The target is an anti-sigma factor antagonist from Chlorobiaceae, and the binder is a nanobody.

Target sequence: MIISENTFNNITVIALQGTLDARNAPQLKQFNSAGAAANSIVINLSEVDFLDSSGLGAIVSITRLKRSQGGDVILACMNDKVRNVFEITHVYKLFDIYDDVEAATLNAEKKQTSL

Starting binder sequence: QVQLVESGGGLVQAGGSLRLSCAASGNLSNIVGVGWYRQTPGSQRELVATIEAENRFDAGNTNYVDSVKGRFTISGDNAKNTVYLQMSSLKPEDTAVYYCNLEKKTSYGYIYKAYWGQGTQVTVSS

This is the structural model for those sequences.
């Protein structure tokens, strides 16, 4: 799995590419823990080819951490494969989800300023 | 699909007023928010004012960036499918391209789609 990071409107955007599963879930957790401030982040899911329960658990775990720090995790650009997993598991109820990265970052920024 | 058309921009002296309009057309079901954003060259878009509303242009919680509170007012007209930004006490710092934004839920009911207009230039001279 490839993780890339970019900044948009002072919001960290993490782009995931490839497989997010039990093998790669720790990579995502360590990446966020090591580099993330208490700010909200966006996870771009457009290039995720495979997602299982371990990968889903990693996203939820990061989100709980961010919320405990006063931030949030906003999801962007689900493809059909990722959407099916979120739908079947009902995990979509935990998140604000956008089909556009810019819109997701603007939502994340709005949550930061309302504190 | 949704189309947004901004109008009402232009050149105005500091301390002046403008009213921006954004006419929405197309599939306007499942709207969750409308608003105004602005952008200067070399920067990313920033929030100006939003209405958080369920399938309406004129009801819901309003949000403003601190720099425009007390000077700008967002409003809407459901009969015209139009959102407005009344700008008063304009400052040179308000010079930007102003974009209308509409957010709606997709057919899945939990994924938001954002639509943007082409932008309208507001220039405030000192």
């Amino acid at each position: 799995m490839i993780i890339s990071e970019n900044t948009f409107n002072n919001i960290t955007v993490i782009a995931l590419q490839g497989t997010l599963d039990a093998r790669n879930a720790p990579q995502l957790k360590q990446f966020n823990s090591a580099g993330a401030a208490a700010n909200s982040i966006v996870i771009n899911l457009s290039e995720v080819d495979f997602l299982d329960s371990s990968g889903l658990g990693a996203i939820v775990s990061i989100t709980r951490l961010k919320r405990s720090q006063g931030g949030d995790v906003i999801l962007a650009c689900m493809n059909d494969k990722v959407r099916n997993v979120f739908e079947i598991t009902h995990v979509y109820k935990l998140f604000d989800i956008y089909d556009d990265v810019e819109a997701a970052t603007l939502n994340a920024e709005k949550k930061q300023t309302s504190l | 699909q949704v189309q947004l058309v901004e109008s009402g921009g232009g050149l105005v002296q500091a301390g002046g007023s403008l009213r921006l309009s954004c006419a929405a057309s197309g599939n306007l079901s499942n709207i969750v928010g409308v608003g105004w954003y602005r952008q200067t060259p070399g920067s990313q878009r920033e929030l100006v004012a939003t209405i958080e509303a369920e399938n309406r242009f004129d009801a819901g919680n309003t949000n403003y960036v601190d720099s425009v509170k007390g000077r700008f007012t967002i409003s809407g007209d459901n009969a015209k499918n139009t959102v407005y930004l009344q700008m008063s006490s304009l400052k040179p710092e308000d010079t930007a391209v102003y974009y209308c934004n509409l957010e709606k839920k997709t057919s899945y009911g939990y994924i938001y789609k954002a639509y943007w207009g082409q932008g309208t230039q507001v220039t405030v001279s000192s």

Both the structures and the binding outcomes described here are computed from models of the binder and target together, not measured. Residues are numbered sequentially along each chain.

## Step 1: Tyr110Arg

The swap of the binder's Tyr110 for arginine is predicted to weaken binding, so the starting design remains the incumbent. Tyr110 sits in CDR3, where its side chain lies against the target's Glu87 and Tyr92, on a helix, and Ile97, on a strand. The arginine has no reliably modelled position, so its contacts cannot be read. Its positive charge could in principle suit Glu87, but it lacks the aromatic ring that tyrosine offers to Tyr92 and Ile97, which may be why it falls short.

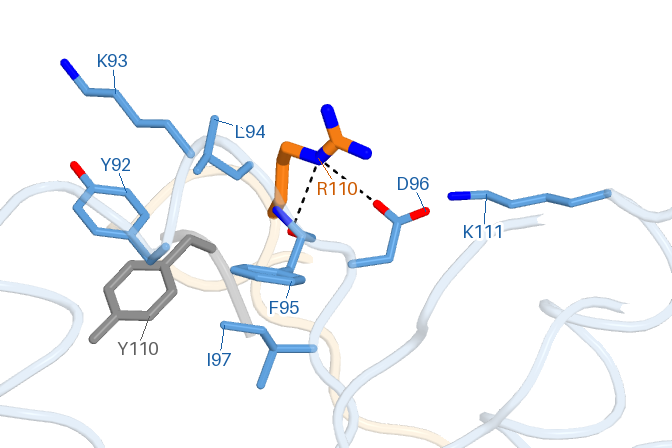
Tyr110Arg, with the old side chain in gray, the new one in orange and target residues, including Tyr92, Asp96 and Ile97, in blue. Here and below, any dashes link polar atoms that lie close in one sampled model; the text goes by what most predictions agree on, which may be fewer bonds.

## Step 2: Tyr108Ile

Replacing the binder's Tyr108 with isoleucine leaves predicted binding about the same, and the incumbent is kept. In CDR3, Tyr108 touches the target's helical Arg83 and hydrogen-bonds to it. Isoleucine cannot make that side-chain bond but still rests against Arg83. Elsewhere, the binder's Gln44 loses its contact with the target's Asn9. The near-tie suggests that the hydrogen bond to Arg83 adds little here.

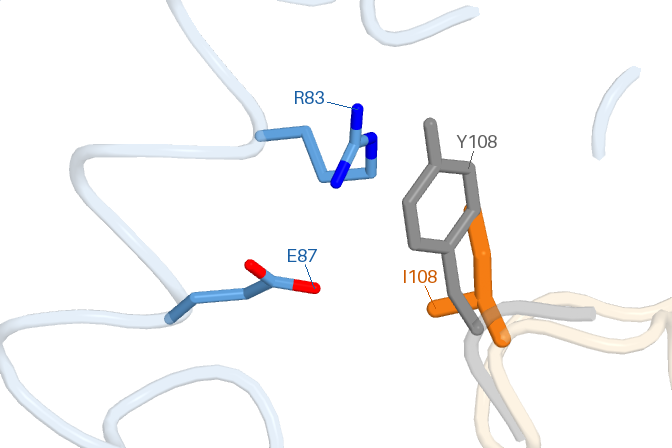
Tyr108Ile beside the target's Arg83 and Glu87.

## Step 3: Glu103Phe

With phenylalanine in place of the binder's Glu103, the design scores below the incumbent, which stands. Glu103, in CDR3, contacts the target's Tyr98 on a strand and hydrogen-bonds to it. Phenylalanine cannot replace that bond through its side chain, and the model does not place it with confidence. The large ring may simply be a poor fit at this spot, though without a dependable pose this remains a guess.

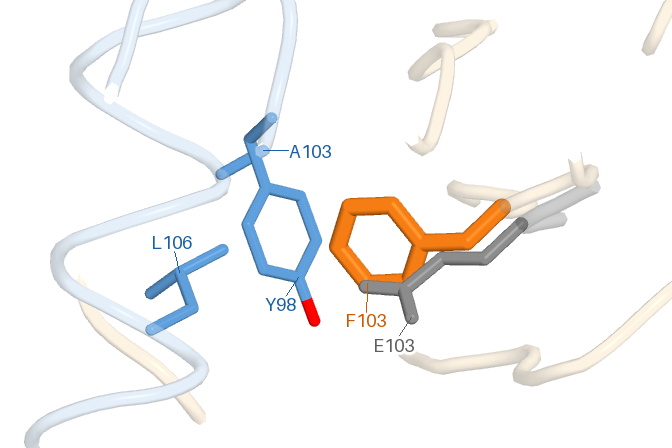
Glu103Phe near the target's Tyr98, Ala103 and Leu106.

## Step 4: Tyr110Phe and Ile111Gln

This pair of CDR3 swaps is predicted to be severely damaging, and the incumbent does not change. Tyr110 meets the target's Glu87, Tyr92 and Ile97; its neighbor Ile111 lies against Arg83, Ile97, Tyr98 and Asp99. Phenylalanine keeps the ring but drops the hydroxyl, while glutamine puts a polar group where a greasy one was. Neither new side chain is confidently placed. The loss belongs to the pair, since nothing here separates one swap from the other.

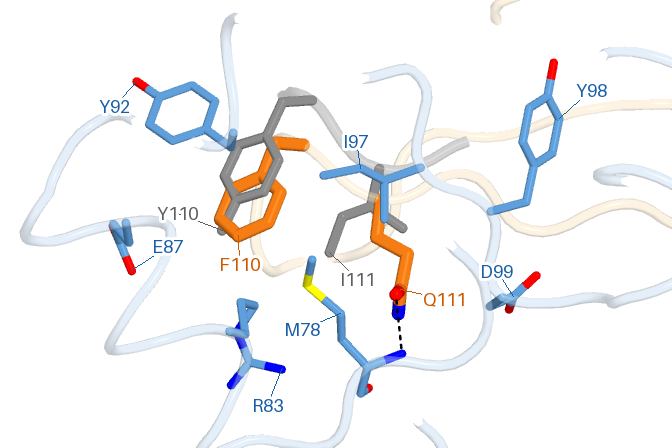
Tyr110Phe and Ile111Gln, with target residues including Glu87, Tyr92, Ile97 and Asp99.

## Step 5: Ile111His

Histidine in place of the binder's Ile111 makes predicted binding far weaker, leaving the incumbent as it was. The isoleucine side chain nestles among the target's Arg83, Ile97, Tyr98 and Asp99. Histidine is more polar, and the model finds no trustworthy position for it. A likely reading is that this spot, with Ile97 and Tyr98 close by, favors a compact, nonpolar side chain.

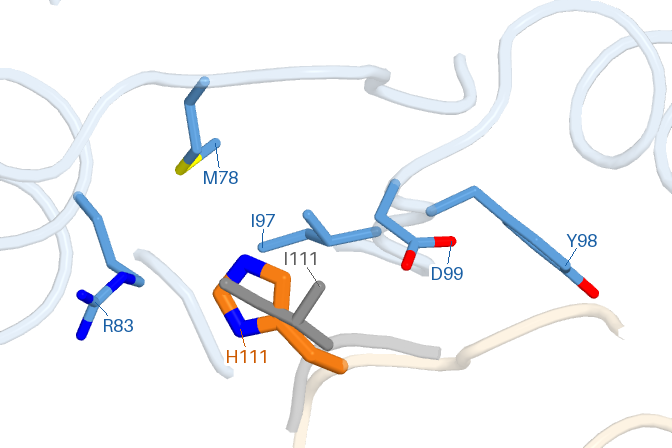
Ile111His, with the target's Arg83, Ile97, Tyr98 and Asp99 among the residues drawn.

## Step 6: Tyr112Arg

Exchanging the binder's Tyr112 for arginine is predicted to strengthen binding by a large margin, and the arginine design becomes the incumbent. Tyr112, in CDR3, contacts the target's Tyr98, while its backbone hydrogen-bonds to the backbone of Ile97 and Asp99. Arginine keeps all of this and adds a salt bridge with Asp96, on the same strand. Away from the swap, the binder's Glu52 gains a salt bridge with the target's Lys110. The new pairing of opposite charges at Asp96 probably accounts for much of the gain.

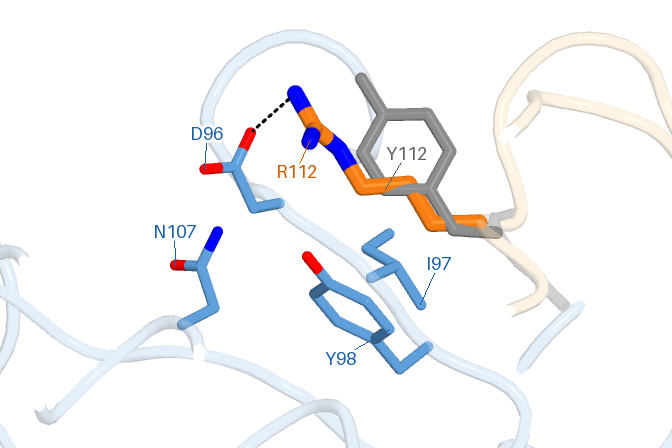
Tyr112Arg beside the target's Asp96, Ile97, Tyr98 and Asn107.

## Step 7: Ile111Tyr

Tyrosine at the binder's position 111 sends computed binding sharply down, so the Arg112 design stays the incumbent. There, Ile111 touches the target's Ile97 and Asp99. Tyrosine keeps Ile97 and reaches Arg83, but loses Asp99. The disturbance spreads: Arg112 gains a hydrogen bond to Tyr98 yet loses its backbone bond with Asp99, Lys113 no longer rests against Asp99, and Tyr108 leaves Arg83. The larger side chain plausibly pushes this part of the loop out of place.

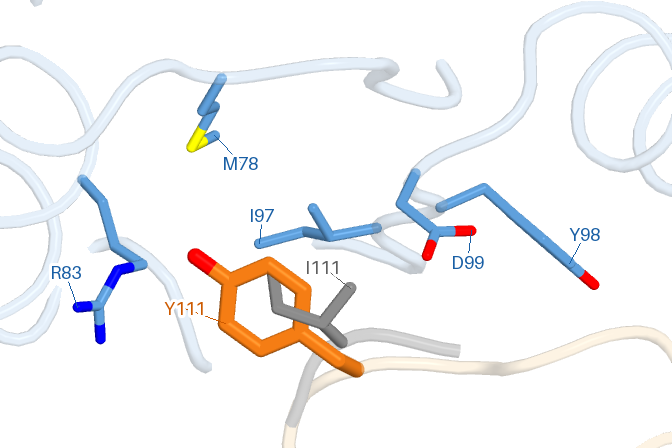
Ile111Tyr among target residues including Arg83, Ile97, Tyr98 and Asp99.

## Step 8: Lys113His and Ala114Leu

Together, these CDR3 swaps score above the incumbent, and the design carrying both takes its place. Lys113 forms a salt bridge with the target's Asp99, in a loop; histidine still touches Asp99 but hydrogen-bonds to it instead. Ala114 makes only marginal contact with the target's helical Ala103, whereas leucine rests firmly against it. Meanwhile, framework contacts fade: Gln44 leaves Phe8, and Arg45 loses its salt bridge with Glu102 and its backbone's hydrogen bond to Asn9. Leucine's larger nonpolar surface may help, but the two swaps are not tested apart.

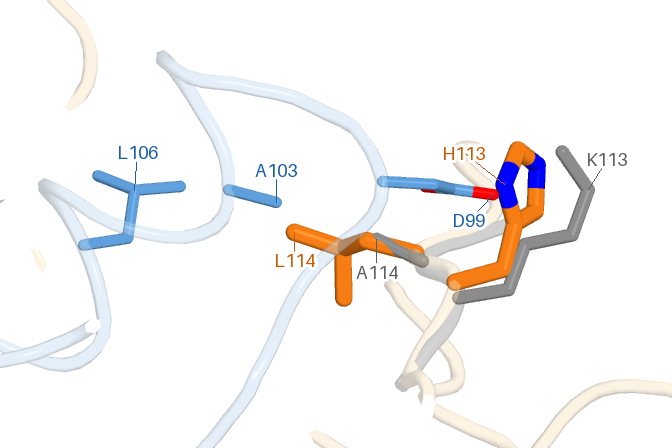
Lys113His and Ala114Leu near the target's Asp99, Ala103 and Leu106.

## Step 9: Tyr108Gly and Ile111Leu

Made together, these swaps are predicted to weaken binding greatly, and the incumbent holds. Tyr108 rests on the target's Arg83; glycine, with no side chain, has no lasting contact with the target. Leucine at 111 keeps Ile111's contacts with Tyr98 and Asp99 and adds Ile97. The binder's Glu103 even gains a salt bridge with Lys110. The listed contacts therefore do not fully explain so large a drop, and the blame cannot be divided between the swaps.

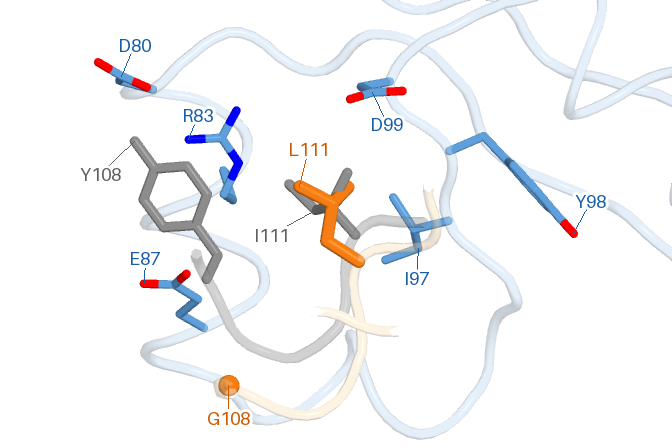
Tyr108Gly and Ile111Leu, with the target's Arg83, Ile97, Tyr98 and Asp99 among the residues drawn.

## Step 10: Tyr110Leu

Leucine at the binder's position 110 lowers predicted binding, and the incumbent goes forward unchanged. In this design, Tyr110 hydrogen-bonds to the target's Glu87 as well as touching Glu87, Tyr92 and Ile97. Leucine keeps contact with Glu87 and Tyr92 but gives up the hydrogen bond and Ile97. Nearby, Ile111 gains contact with Arg83 and Ile97, while Tyr108 loses Arg83. Leucine is nonpolar and has no ring, so it probably replaces only part of what tyrosine provides.

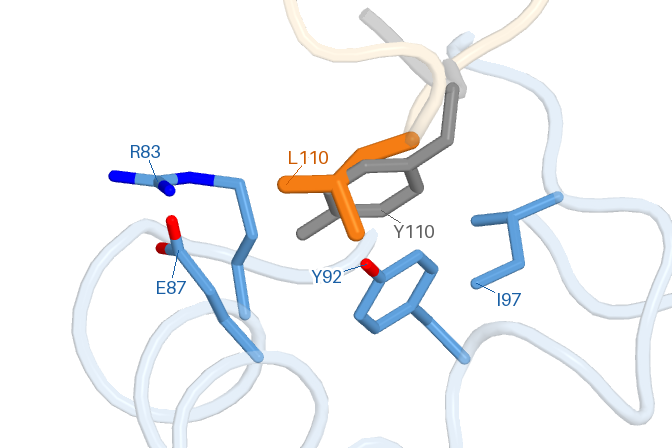
Tyr110Leu beside the target's Arg83, Glu87, Tyr92 and Ile97.

## Step 11: Glu103Val

Valine in place of the binder's Glu103 is predicted to be advantageous, and this design becomes the incumbent. Glu103 touches the target's Tyr98 and hydrogen-bonds to it; valine gives up the bond but keeps the contact. Around it, Thr50 comes to rest on Lys110, and both Ile111 and Arg112 gain contact with Ile97. A small nonpolar side chain seems to suit the face of Tyr98 better than a charged one.

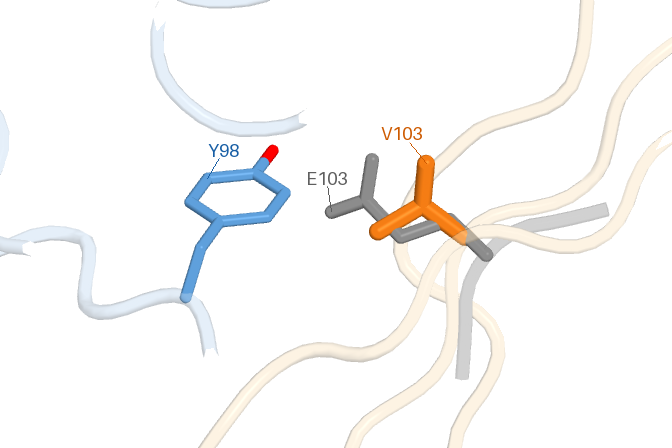
Glu103Val against the target's Tyr98.

## Step 12: Arg112Leu

Putting leucine at the binder's position 112 is predicted to be highly damaging, so the incumbent stays. Arg112 has a salt bridge with the target's Asp96, a hydrogen bond to Tyr98 and contact with Asp96, Ile97 and Tyr98. Leucine retains the backbone bonds with Ile97 and Asp99 and touches Tyr98, but the rest goes. Leu47 and Thr50 also leave Lys110, and Ile111 leaves Ile97, although Tyr108 and Tyr110 gain contacts with Arg83. An uncharged side chain cannot answer Asp96, which likely matters most.

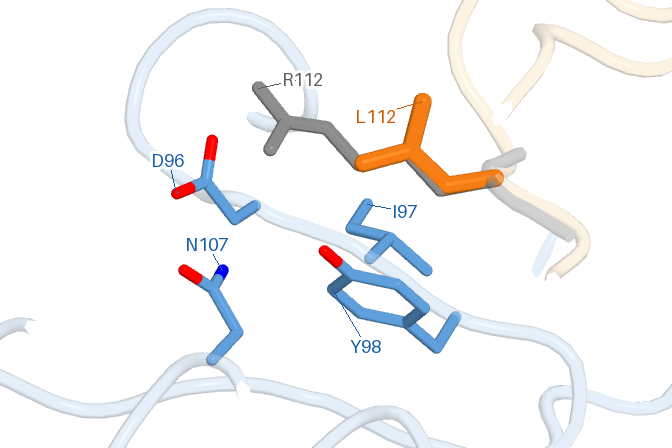
Arg112Leu near the target's Asp96, Ile97, Tyr98 and Asn107.

## Step 13: His113Val

The change from the binder's His113 to valine takes computed binding far down, and the incumbent is retained. Histidine touches the target's Asp99 and hydrogen-bonds to it. Valine still touches Asp99 but loses the bond, and Ile111 loses contact with Ile97. A nonpolar side chain offers the charged Asp99 no polar partner, which probably contributes to the drop.

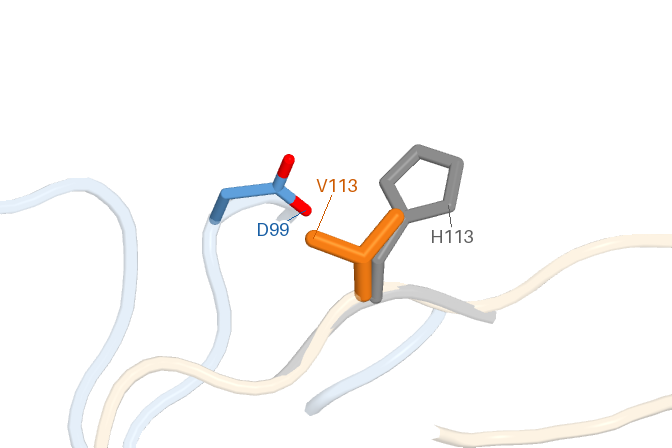
His113Val beside the target's Asp99.

## Step 14: Tyr110Asn and Arg112Val

This double swap leaves predicted binding much weaker, and the incumbent is untouched. It removes Tyr110, with its contacts to the target's Glu87, Tyr92 and Ile97, and Arg112, with its salt bridge to Asp96. Neither replacement has a dependable modelled position. Asparagine is small and has no ring, and valine has no charge, so both sites probably lose something useful, but the pair does not show how much each matters.

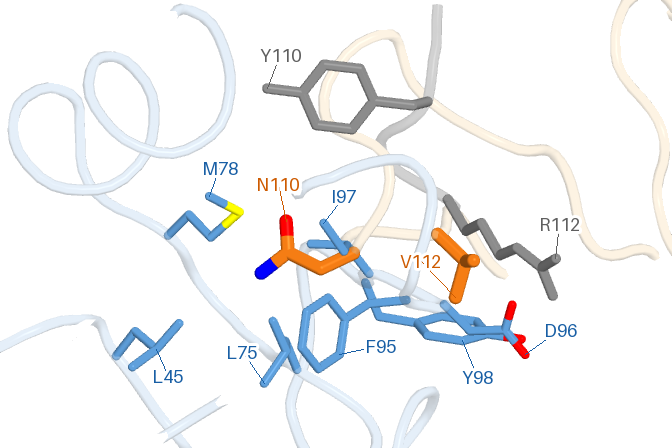
Tyr110Asn and Arg112Val, laid onto the earlier design's pose, with the target's Asp96, Ile97 and Tyr98 among the residues drawn.

## Step 15: Tyr110Glu

Glutamate at the binder's position 110 scores far below the incumbent, which remains in place. Tyr110 hydrogen-bonds to the target's Glu87 and lies against Tyr92 and Ile97. The model gives glutamate no settled position. Its negative charge would probably be unwelcome near Glu87, and it has no ring to offer in return.

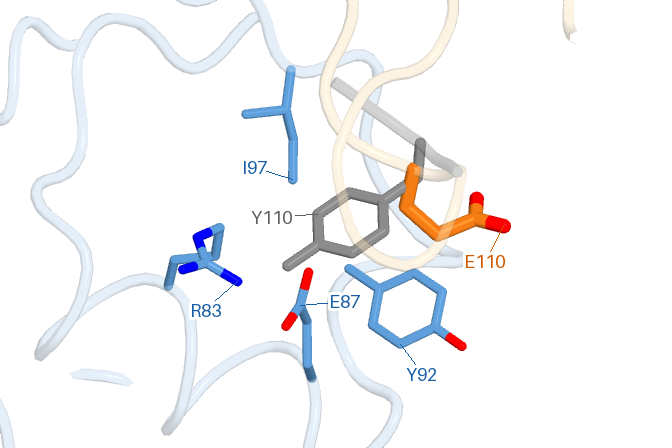
Tyr110Glu near the target's Arg83, Glu87, Tyr92 and Ile97.

## Step 16: Glu52Gln

Glutamine for the binder's Glu52 is predicted to be tolerated, with binding about level, and the incumbent is kept. Glu52, in CDR2, touches the target's helical Lys110 and forms a salt bridge with it. Glutamine, being uncharged, cannot, and it holds no stable contact with the target; Ile111 also loses Ile97. This salt bridge therefore seems to contribute little overall.

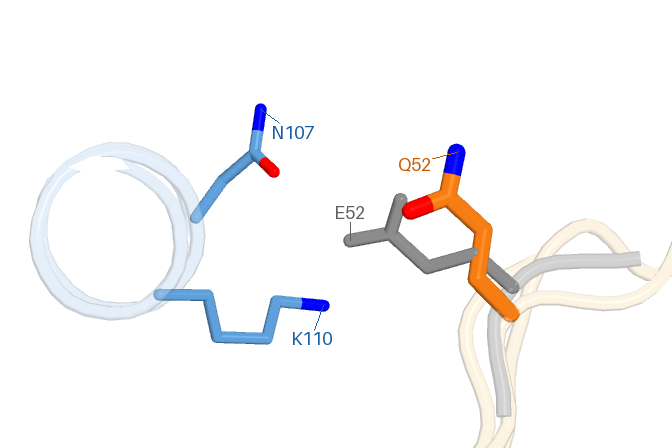
Glu52Gln beside the target's Asn107 and Lys110.

## Step 17: Arg112Val

Valine alone at the binder's position 112 is predicted to weaken binding greatly, and the incumbent stands. Arg112's salt bridge with the target's Asp96 and hydrogen bond to Tyr98 are beyond valine's side chain, and the model does not place the residue reliably. The missing positive charge is again the likeliest reason.

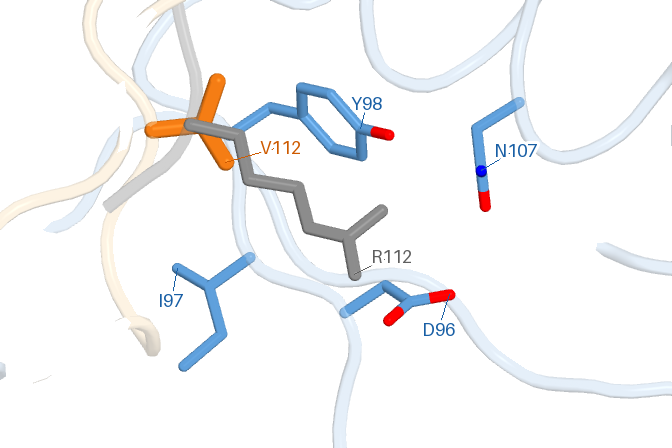
Arg112Val near the target's Asp96, Ile97, Tyr98 and Asn107.

## The final design

The best design overall is the one reached at step 11, carrying Glu103Val, Tyr112Arg, Lys113His and Ala114Leu. Its predicted binding is far stronger than that of the start.

Final binder sequence: QVQLVESGGGLVQAGGSLRLSCAASGNLSNIVGVGWYRQTPGSQRELVATIEAENRFDAGNTNYVDSVKGRFTISGDNAKNTVYLQMSSLKPEDTAVYYCNLVKKTSYGYIRHLYWGQGTQVTVSS

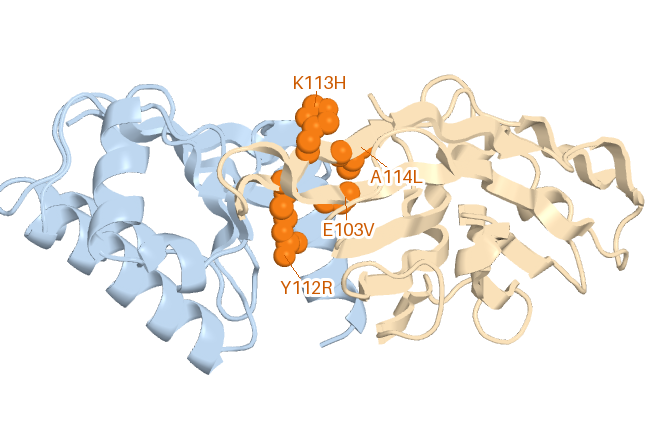
The whole final complex, with the target in pale blue, the binder in pale orange and the side chains that differ from the start as orange spheres.

## What this target wants from a binder

The predictions favor a CDR3 that follows the target's strand from Asp96 to Tyr98 and the adjoining Asp99. Position 112 needs a positive charge for Asp96: arginine far outscores tyrosine, leucine and valine. Position 110 wants tyrosine, whose ring and hydroxyl suit Tyr92, Ile97 and Glu87; arginine, leucine and glutamate all do worse there.

Position 111 is best left as isoleucine. Histidine and tyrosine are strongly disfavored, while glutamine and leucine fail only alongside other swaps. At 113, a side chain that can hydrogen-bond to Asp99 is preferable to valine. Histidine there and leucine at 114, against Ala103, work as a pair, with their separate shares unknown.

At 103, small, nonpolar valine is favored against Tyr98; phenylalanine does poorly, though in an earlier design. Position 108 tolerates isoleucine, and position 52 tolerates the loss of its charge, so polar bonds to Arg83 and Lys110 look less important. The framework's Tyr37 and Trp116, both against Leu106, are never varied, so keeping them is the cautious choice. Above all, avoid uncharged side chains facing Asp96 and a negative one near Glu87.